A binder for the putative mRNA interferase YoeB from Gammaproteobacteria has to satisfy two kinds of chemistry at once. The site combines strands bearing nonpolar side chains, which favor close contact away from water, with arginines and exposed loop tyrosines, whose charges and hydroxyl groups need either water or a polar partner.

The target sequence was: MYQLKVTDKFNADLDKIEKTNKKLLRKIDNLLIDTKQNPRTGIGKPERLKYYSTREIYSRRIDREHRLVYEILEDKTIVILLTAFGHYSSNSKYIAKIV

The starting design, a helical minibinder of 94 residues, was: GPTKEEKKVEKEVKKLPPEDKKLLKDIIDVAIDVGELLSKENLSEEDYDKLMDLMANFHVGIFLVLNKENMSKEIKKSAKDTFKVLVEVKKRLQ

This is the structural model for those sequences.
Amino acid sequence: MYQLKVTDKFNADLDKIEKTNKKLLRKIDNLLIDTKQNPRTGIGKPERLKYYSTREIYSRRIDREHRLVYEILEDKTIVILLTAFGHYSSNSKYIAKIV
Amino acid sequence: GPTKEEKKVEKEVKKLPPEDKKLLKDIIDVAIDVGELLSKENLSEEDYDKLMDLMANFHVGIFLVLNKENMSKEIKKSAKDTFKVLVEVKKRLQ
């Protein structure tokens, strides 16, 4: 079972989702539980990102417009939660919070 | 032709270690694929789903660049500016 590490970015994304689409929080929770047990398989159609092949980064579908994205650090048995990326009413503000 | 700022960024990229050049190349490849989808007059549901995946991929790439010490301020700014443009164009499709 992997340990989940939450980034400030991920927390900010969850805050936005809570304000704009609270129903997604249950889906995200289910995805996180499954990711903790099986980070490469399971619900949400987990797929490895092909563009950053030197890193082990996966995404899972939250819904049509949202993705759960995380990095697997196998040597440490850690999953770093990078973003709950999705559609927000103000994408400019979203860019400003990337770091 | 490329601006003075763009020439400076190109020069700095050439000096990077191979792994950092690969990261920037991957980000450019994602941006090209995003641009190709955004150039379509009408997006199917499959196109939209792919666009969301690509935008998430691009966002991760920006995050990785911004956290690398070897990336200059100019490279980081260029990456952020490119992402802002693509986000604004995507907004117009909605």
């Amino acid at each position: 079972m992997y340990q989940l590490k939450v980034t400030d970015k991920f927390n900010a994304d969850l805050d936005k989702i809570e304000k704009t689409n609270k129903k997604l929080l249950r889906k995200i929770d289910n995805l996180l539980i499954d990711t903790k047990q099986n980070p490469r398989t399971g619900i949400g159609k987990p797929e490895r990102l092909k563009y950053y092949s030197t890193r082990e980064i996966y995404s899972r579908r939250i819904d049509r417009e949202h993705r759960l994205v995380y990095e697997i650090l196998e040597d440490k048995t850690i999953v770093i939660l990078l973003t709950a990326f999705g559609h927000y009413s103000s994408n400019s503000k979203y860019i400003a919070k990337i770091v | 032709g490329p601006t003075k700022e763009e020439k400076k960024v190109e020069k700095e990229v050439k000096k990077l270690p191979p792994e950092d050049k690969k990261l920037l190349k991957d980000i450019i490849d994602v941006a090209i694929d995003v641009g190709e989808l955004l150039s379509k007059e009408n997006l199917s549901e499959e196109d939209y789903d792919k666009l969301m995946d690509l935008m998430a991929n691009f966002h991760v790439g920006i995050f990785l660049v911004l956290n690398k010490e070897n990336m200059s301020k100019e490279i980081k700014k260029s990456a952020k500016d490119t992402f802002k443009v693509l986000v604004e164009v995507k907004k117009r499709l909605q």

Every structure and binding outcome described here came from computation, not from experiment. Each candidate carried one change and was compared with the working design, the best variant up to that point.

D33Y made predicted binding weaker. In the starting design, Asp33 on binder helix 2 formed a hydrogen bond with target Tyr51. With tyrosine in its place the complex could not be modelled reliably, so the loss of a compact hydrogen-bond acceptor was only a plausible explanation.

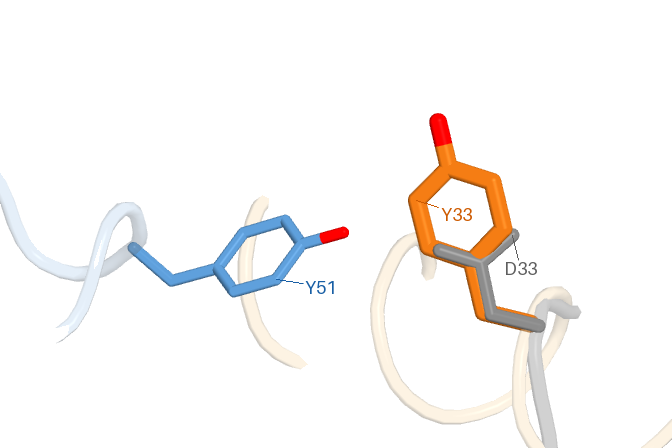
D33Y is shown beside target Tyr51, with the old side chain gray, the new one orange and the target's residues blue. Throughout, dashed lines are the polar contacts of just the one model drawn; some don't hold up in repeat predictions, and the text doesn't count them.

Predicted affinity after A56Y stood below that of the working design. Ala56, on binder helix 3, lay against target Arg67 and Phe85. Tyrosine kept those neighbors and reached target His87, but the binder shifted, parting its Glu45 and Tyr48 from target Arg64 and breaking the hydrogen bond from Tyr48 to target Glu65. Room for the ring apparently came at the expense of the start of the helix.

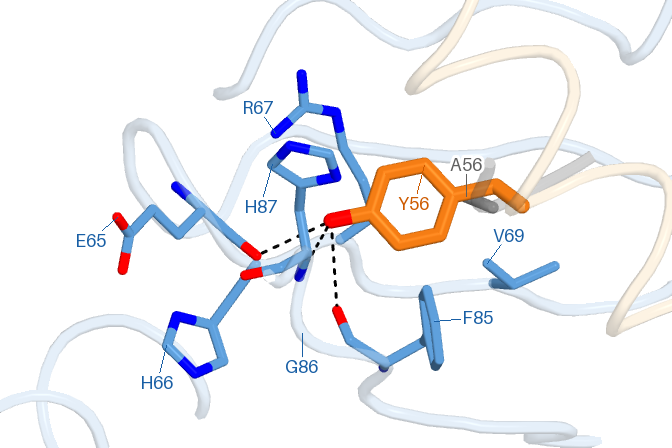
A56Y is shown among target residues including Arg67, Phe85 and His87.

Introducing E45G into the binder decreased its computed affinity for the target. Glu45, early in helix 3, had formed a salt bridge with target Arg64, which glycine scarcely reached. The bridge between binder Asp49 and target Arg67 also disappeared. Besides removing a charge, glycine may have loosened this end of the helix.

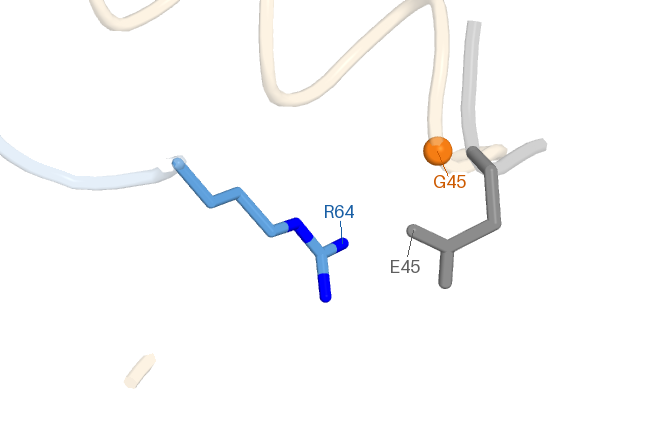
E45G is shown with target Arg64.

Incorporating V30Y was predicted to reduce affinity sharply. Val30, on binder helix 2, had offered a compact nonpolar surface to target Tyr51. The candidate yielded no dependable bound structure, although a likely inference was that another aromatic ring did not fit there.

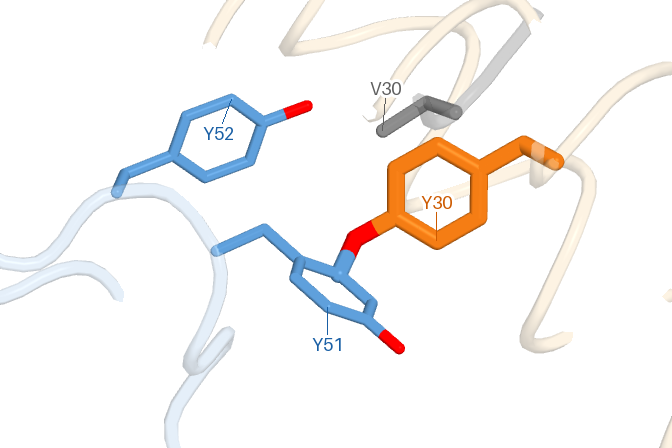
V30Y is shown with target Tyr51 and Tyr52.

In this binder, V60A boosted predicted binding. Val60 on helix 3 had touched target Tyr52 and Val69, whereas alanine touched Tyr52 and Ile57. Binder Asn57 gained a hydrogen bond to the backbone of target Tyr51, and binder Phe63 met target Thr7. The smaller side chain seemed to let the helix settle better, outweighing losses that included the salt bridge from binder Asp53 to target Arg67. V60A entered the working design.

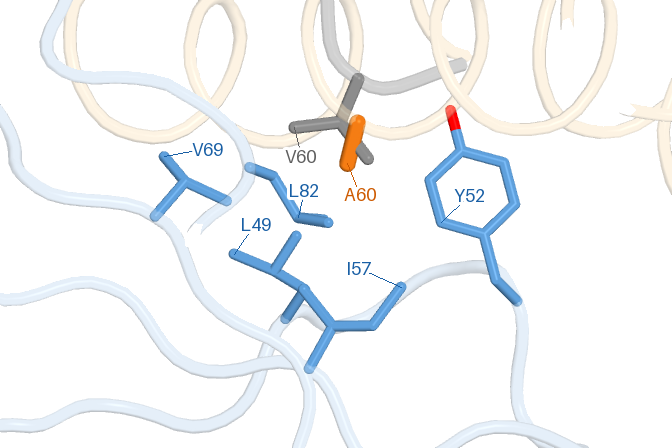
V60A is shown among target Leu49, Tyr52, Ile57, Val69 and Leu82.

H59D made no appreciable difference to modelled binding. Like the histidine on helix 3, aspartate rested on target Thr83 and Phe85, and it added a salt bridge to target Lys9 and a hydrogen bond to target Tyr88. However, it also approached the like charge of target Asp13, the binder moved, and its Asn57 lost the hydrogen bond to the backbone of target Tyr51. Gains and costs apparently cancelled, and His59 stayed.

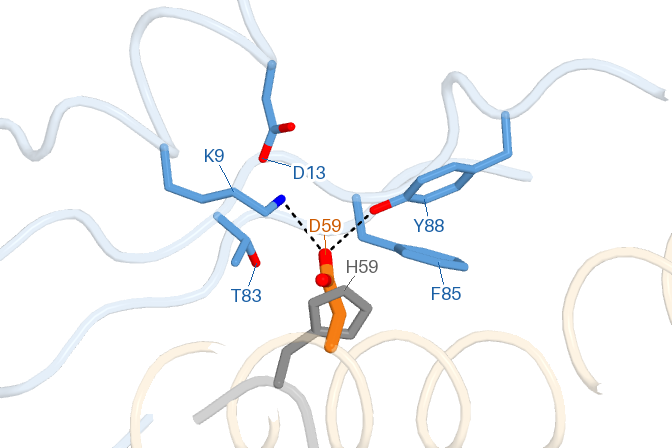
H59D is shown with target Lys9, Asp13, Thr83, Phe85 and Tyr88.

Computed affinity after K90F stood above that of the working design. Lys90, on binder helix 4, had made no lasting contact with the target, while phenylalanine lay against target Tyr88. Binder Met55 also reached that ring, and binder Lys91 hydrogen-bonded to the backbone of target Ser89. A more nonpolar setting for the loop tyrosine probably accounted for the gain, and K90F was carried forward.

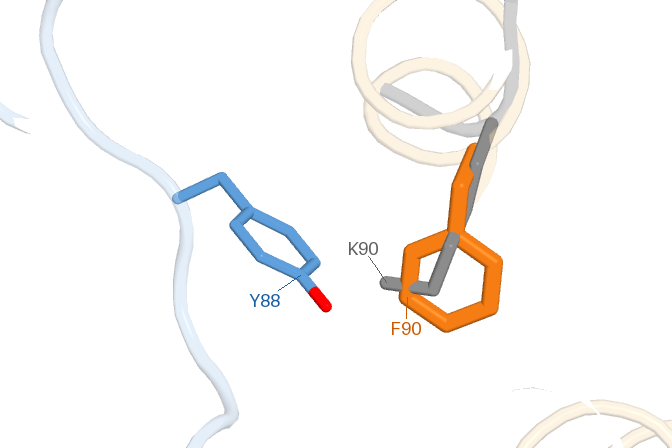
K90F is shown with target Tyr88.

Introducing Y48D greatly decreased the binder's predicted affinity. Tyr48 on helix 3 had lain against target Arg64. Aspartate formed a salt bridge with that arginine, but binder Glu45 lost its own. The candidate thus seemed to exchange one ion pair for another while giving up a broad aromatic surface, itself a good partner for arginine.

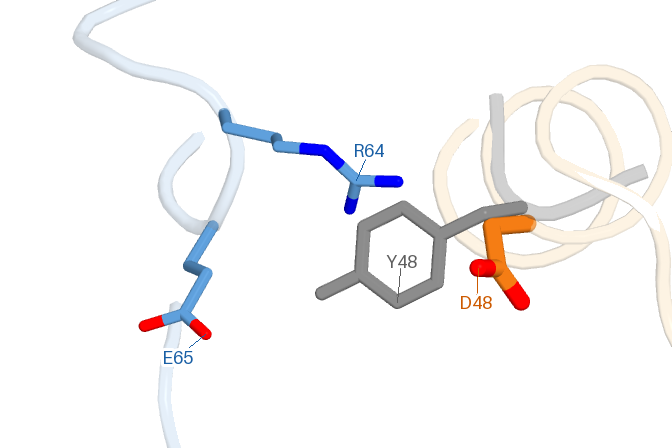
Y48D is shown with target Arg64 and Glu65.

Incorporating A60S was predicted to reduce affinity severely. Binder Ala60 had sat against target Tyr52 and Ile57, and the serine candidate could not be placed on the target with confidence. Taken with the valine result, this suggested a position suited to a side chain both small and nonpolar, where a hydroxyl group might lose water without finding a partner.

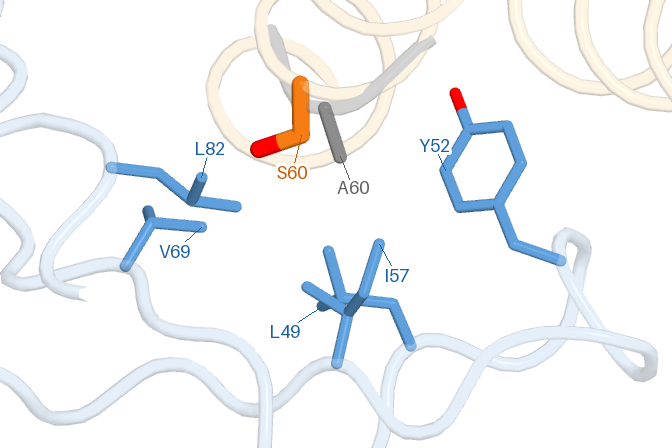
A60S is shown among target Leu49, Tyr52, Ile57, Val69 and Leu82.

In this binder, M55K strongly reduced computed binding. Met55 on helix 3 had spanned target Phe85 and Tyr88, but lysine held only Tyr88. Contacts rearranged elsewhere too, with binder His59 leaving target Thr83. Although both side chains are long and flexible, a charged tip was probably a poor substitute for a thioether between these rings.

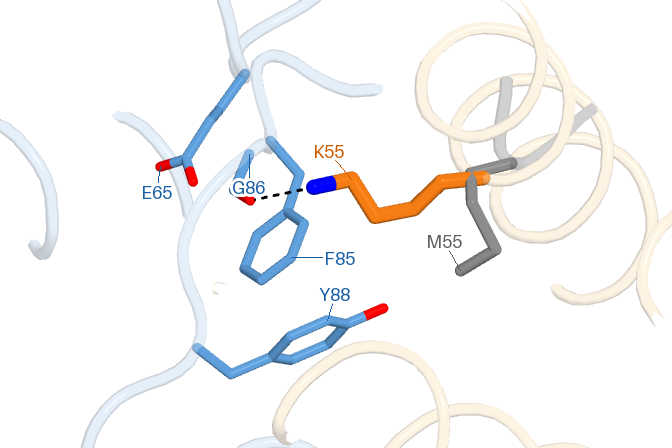
M55K is shown with target Glu65, Phe85, Gly86 and Tyr88.

I27V made predicted binding stronger. Both residues at this helix 2 position touched target Tyr52. With valine, the backbone of binder Gly61 gained a hydrogen bond to that tyrosine, while binder Ala60 lost contact with it and binder Asp29 left target Tyr51. Trimming one carbon may have let the Tyr52 ring lie more favorably. I27V joined V60A and K90F in the working design.

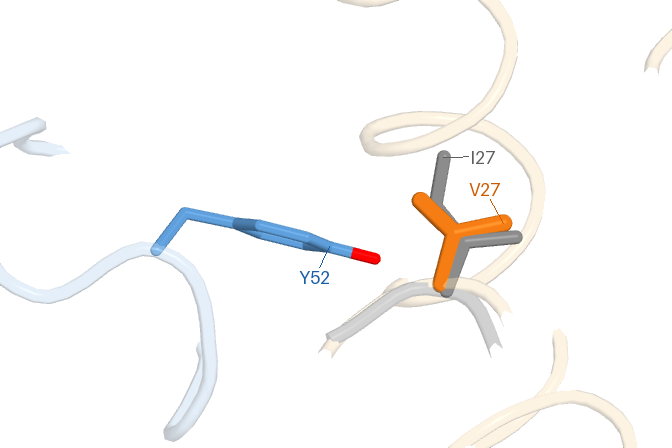
I27V is shown with target Tyr52.

Modelled affinity after D49E stood roughly level with that of the working design. Either acid at this helix 3 position formed salt bridges with target Arg61 and Arg67, whose flexible side chains presumably absorbed the extra length. Asp49 was retained.

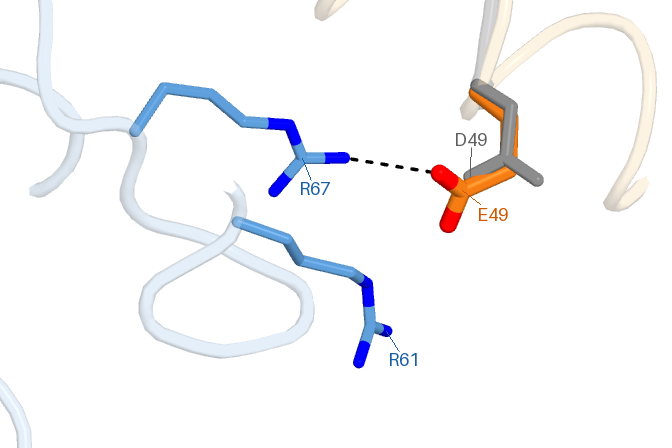
D49E is shown with target Arg61 and Arg67.

Introducing A56L into the binder decreased its expected affinity by a wide margin. Ala56 now touched only target Phe85, and leucine extended to target Ser59 and Arg67 as well. As with tyrosine, the binder shifted and its Glu45 and Tyr48 left target Arg64. Binder Asp49 also lost its bridge to Arg67, so added local contact again appeared to cost the neighboring charge network.

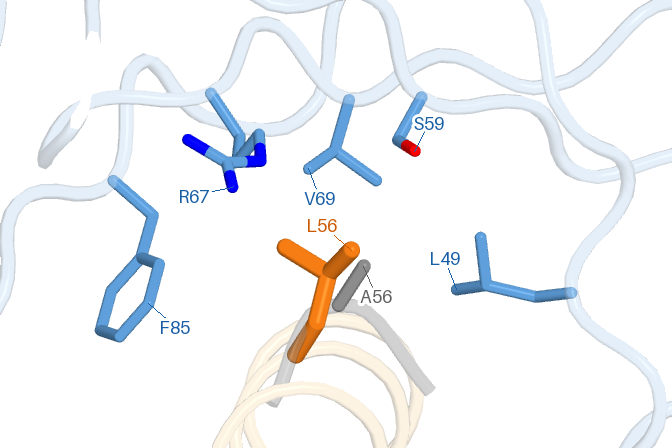
A56L is shown among target Leu49, Ser59, Arg67, Val69 and Phe85.

Incorporating Q94Y was computed to reduce affinity. Gln94, in the binder's terminal loop, had rested on target His87 and hydrogen-bonded to the backbone of target Gly86 and Tyr88. Tyrosine offered only a hydrogen bond from its own backbone to His87. The glutamine amide seemed better matched to this exposed stretch of main chain.

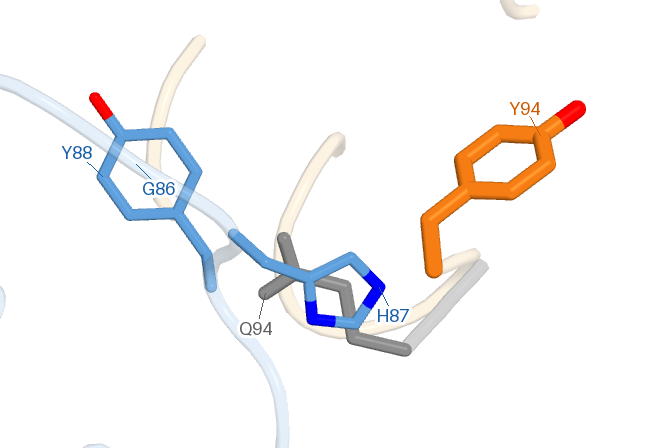
Q94Y is shown with target Gly86, His87 and Tyr88.

In this binder, F83K reduced predicted binding. Phe83 on helix 4 had made nonpolar contact with target Ile98. Lysine gave that up and placed a positive charge near target Lys9, so lost packing and repulsion could both have contributed.

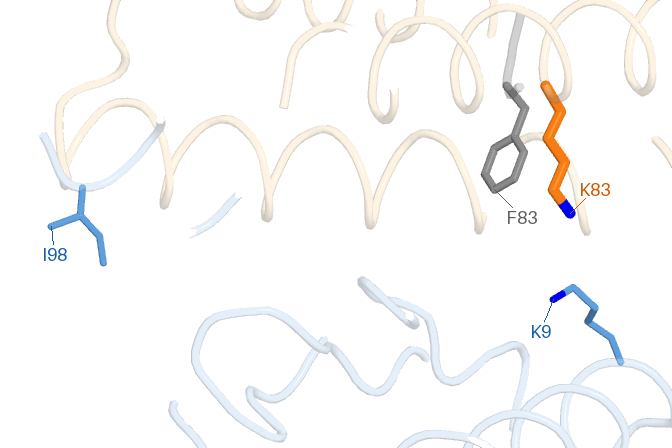
F83K is shown with target Lys9 and Ile98.

F63Y left computed binding about the same. Phe63 on binder helix 3 had touched target Thr7 and Leu82, and tyrosine kept only Leu82. Nearby, target Tyr52 regained contact with binder Ala60 but lost its hydrogen bond to binder Gly61. The added hydroxyl appeared to be tolerated without benefit, and Phe63 remained.

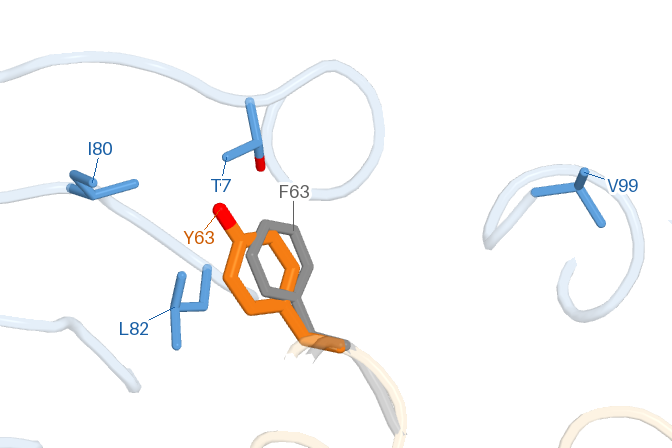
F63Y is shown with target Thr7, Ile80, Leu82 and Val99.

Predicted affinity after A56V stood far below that of the working design. Valine added target Leu49 and Arg67 to alanine's contact with Phe85, yet binder Glu45 and Tyr48 again left target Arg64, and binder Asp49 lost its bridge to Arg67. Even modest enlargement therefore seemed to unseat the start of helix 3. The penalty did not simply follow size, since tyrosine had cost less, albeit in an earlier working design.

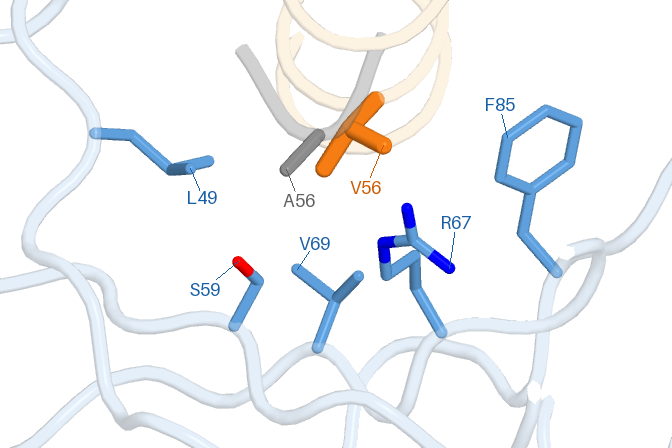
A56V is shown among target Leu49, Ser59, Arg67, Val69 and Phe85.

Introducing L64Q greatly decreased the binder's modelled affinity. Leu64 on helix 3 had lain against target Tyr52 and Arg55. Glutamine preserved both contacts and added a hydrogen bond to Arg55, so the contacts did not explain the loss. The cost of partly burying a polar amide was one possibility.

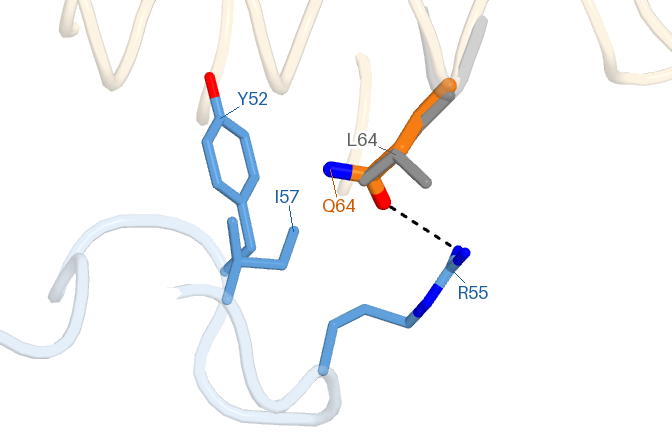
L64Q is shown with target Tyr52, Arg55 and Ile57.

Incorporating F90L was predicted to reduce affinity. Leucine on helix 4 still reached target Tyr88, but binder Gln94 lost its hydrogen bond to the backbone of target Gly86. Since phenylalanine outranked both lysine and leucine, a flat aromatic face seemed the best of the three partners for this tyrosine.

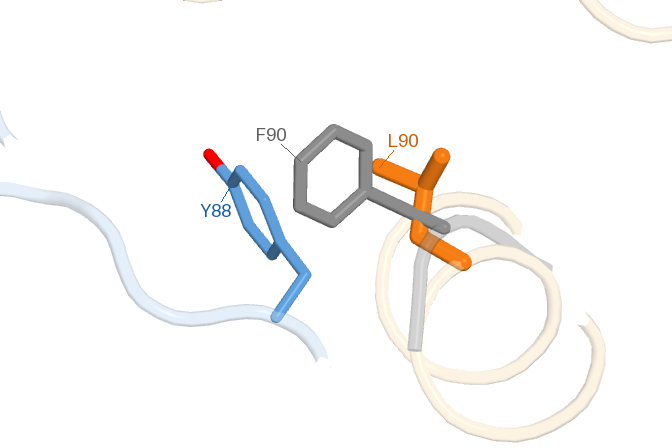
F90L is shown with target Tyr88, with the old binder laid onto the new pose.

The best design overall combined I27V, V60A and K90F. Its interface was modelled with confidence, and its predicted binding was far stronger than that of the starting design.

Its sequence was: GPTKEEKKVEKEVKKLPPEDKKLLKDVIDVAIDVGELLSKENLSEEDYDKLMDLMANFHAGIFLVLNKENMSKEIKKSAKDTFKVLVEVFKRLQ

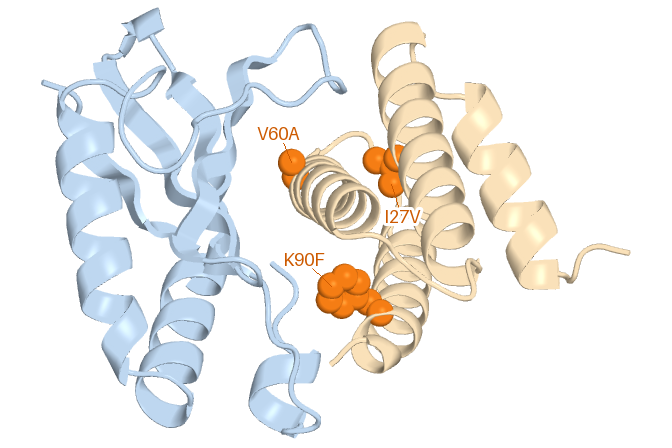
The whole final complex is shown with the target pale blue, the binder pale orange and the side chains that differ from the start as orange spheres.

The predictions favored a binder whose helix 3 lay close to the target's strands, with alanine at positions 56 and 60 facing target Phe85 and Ile57. Around these small residues they favored larger nonpolar ones: binder Met55 against target Phe85 and Tyr88, binder Leu64 against target Tyr52 and Arg55, and either phenylalanine or tyrosine at binder position 63. The target's Arg61, Arg64 and Arg67 were best met by the binder's Glu45, the ring of Tyr48 and an acid of either length at position 49.

On one flank, target Tyr51 and Tyr52 were predicted to prefer compact valines at binder positions 27 and 30, with Asp33 as a hydrogen-bond partner. On the other, the models favored binder Phe83 against target Ile98, binder Phe90 against target Tyr88, and binder Gln94 along the adjoining target backbone. They argued against added bulk at binder positions 30, 33, 56 and 60, polar or charged replacements at 55, 60, 64 and 83, and any new contact bought by pulling the binder away from the target's arginines.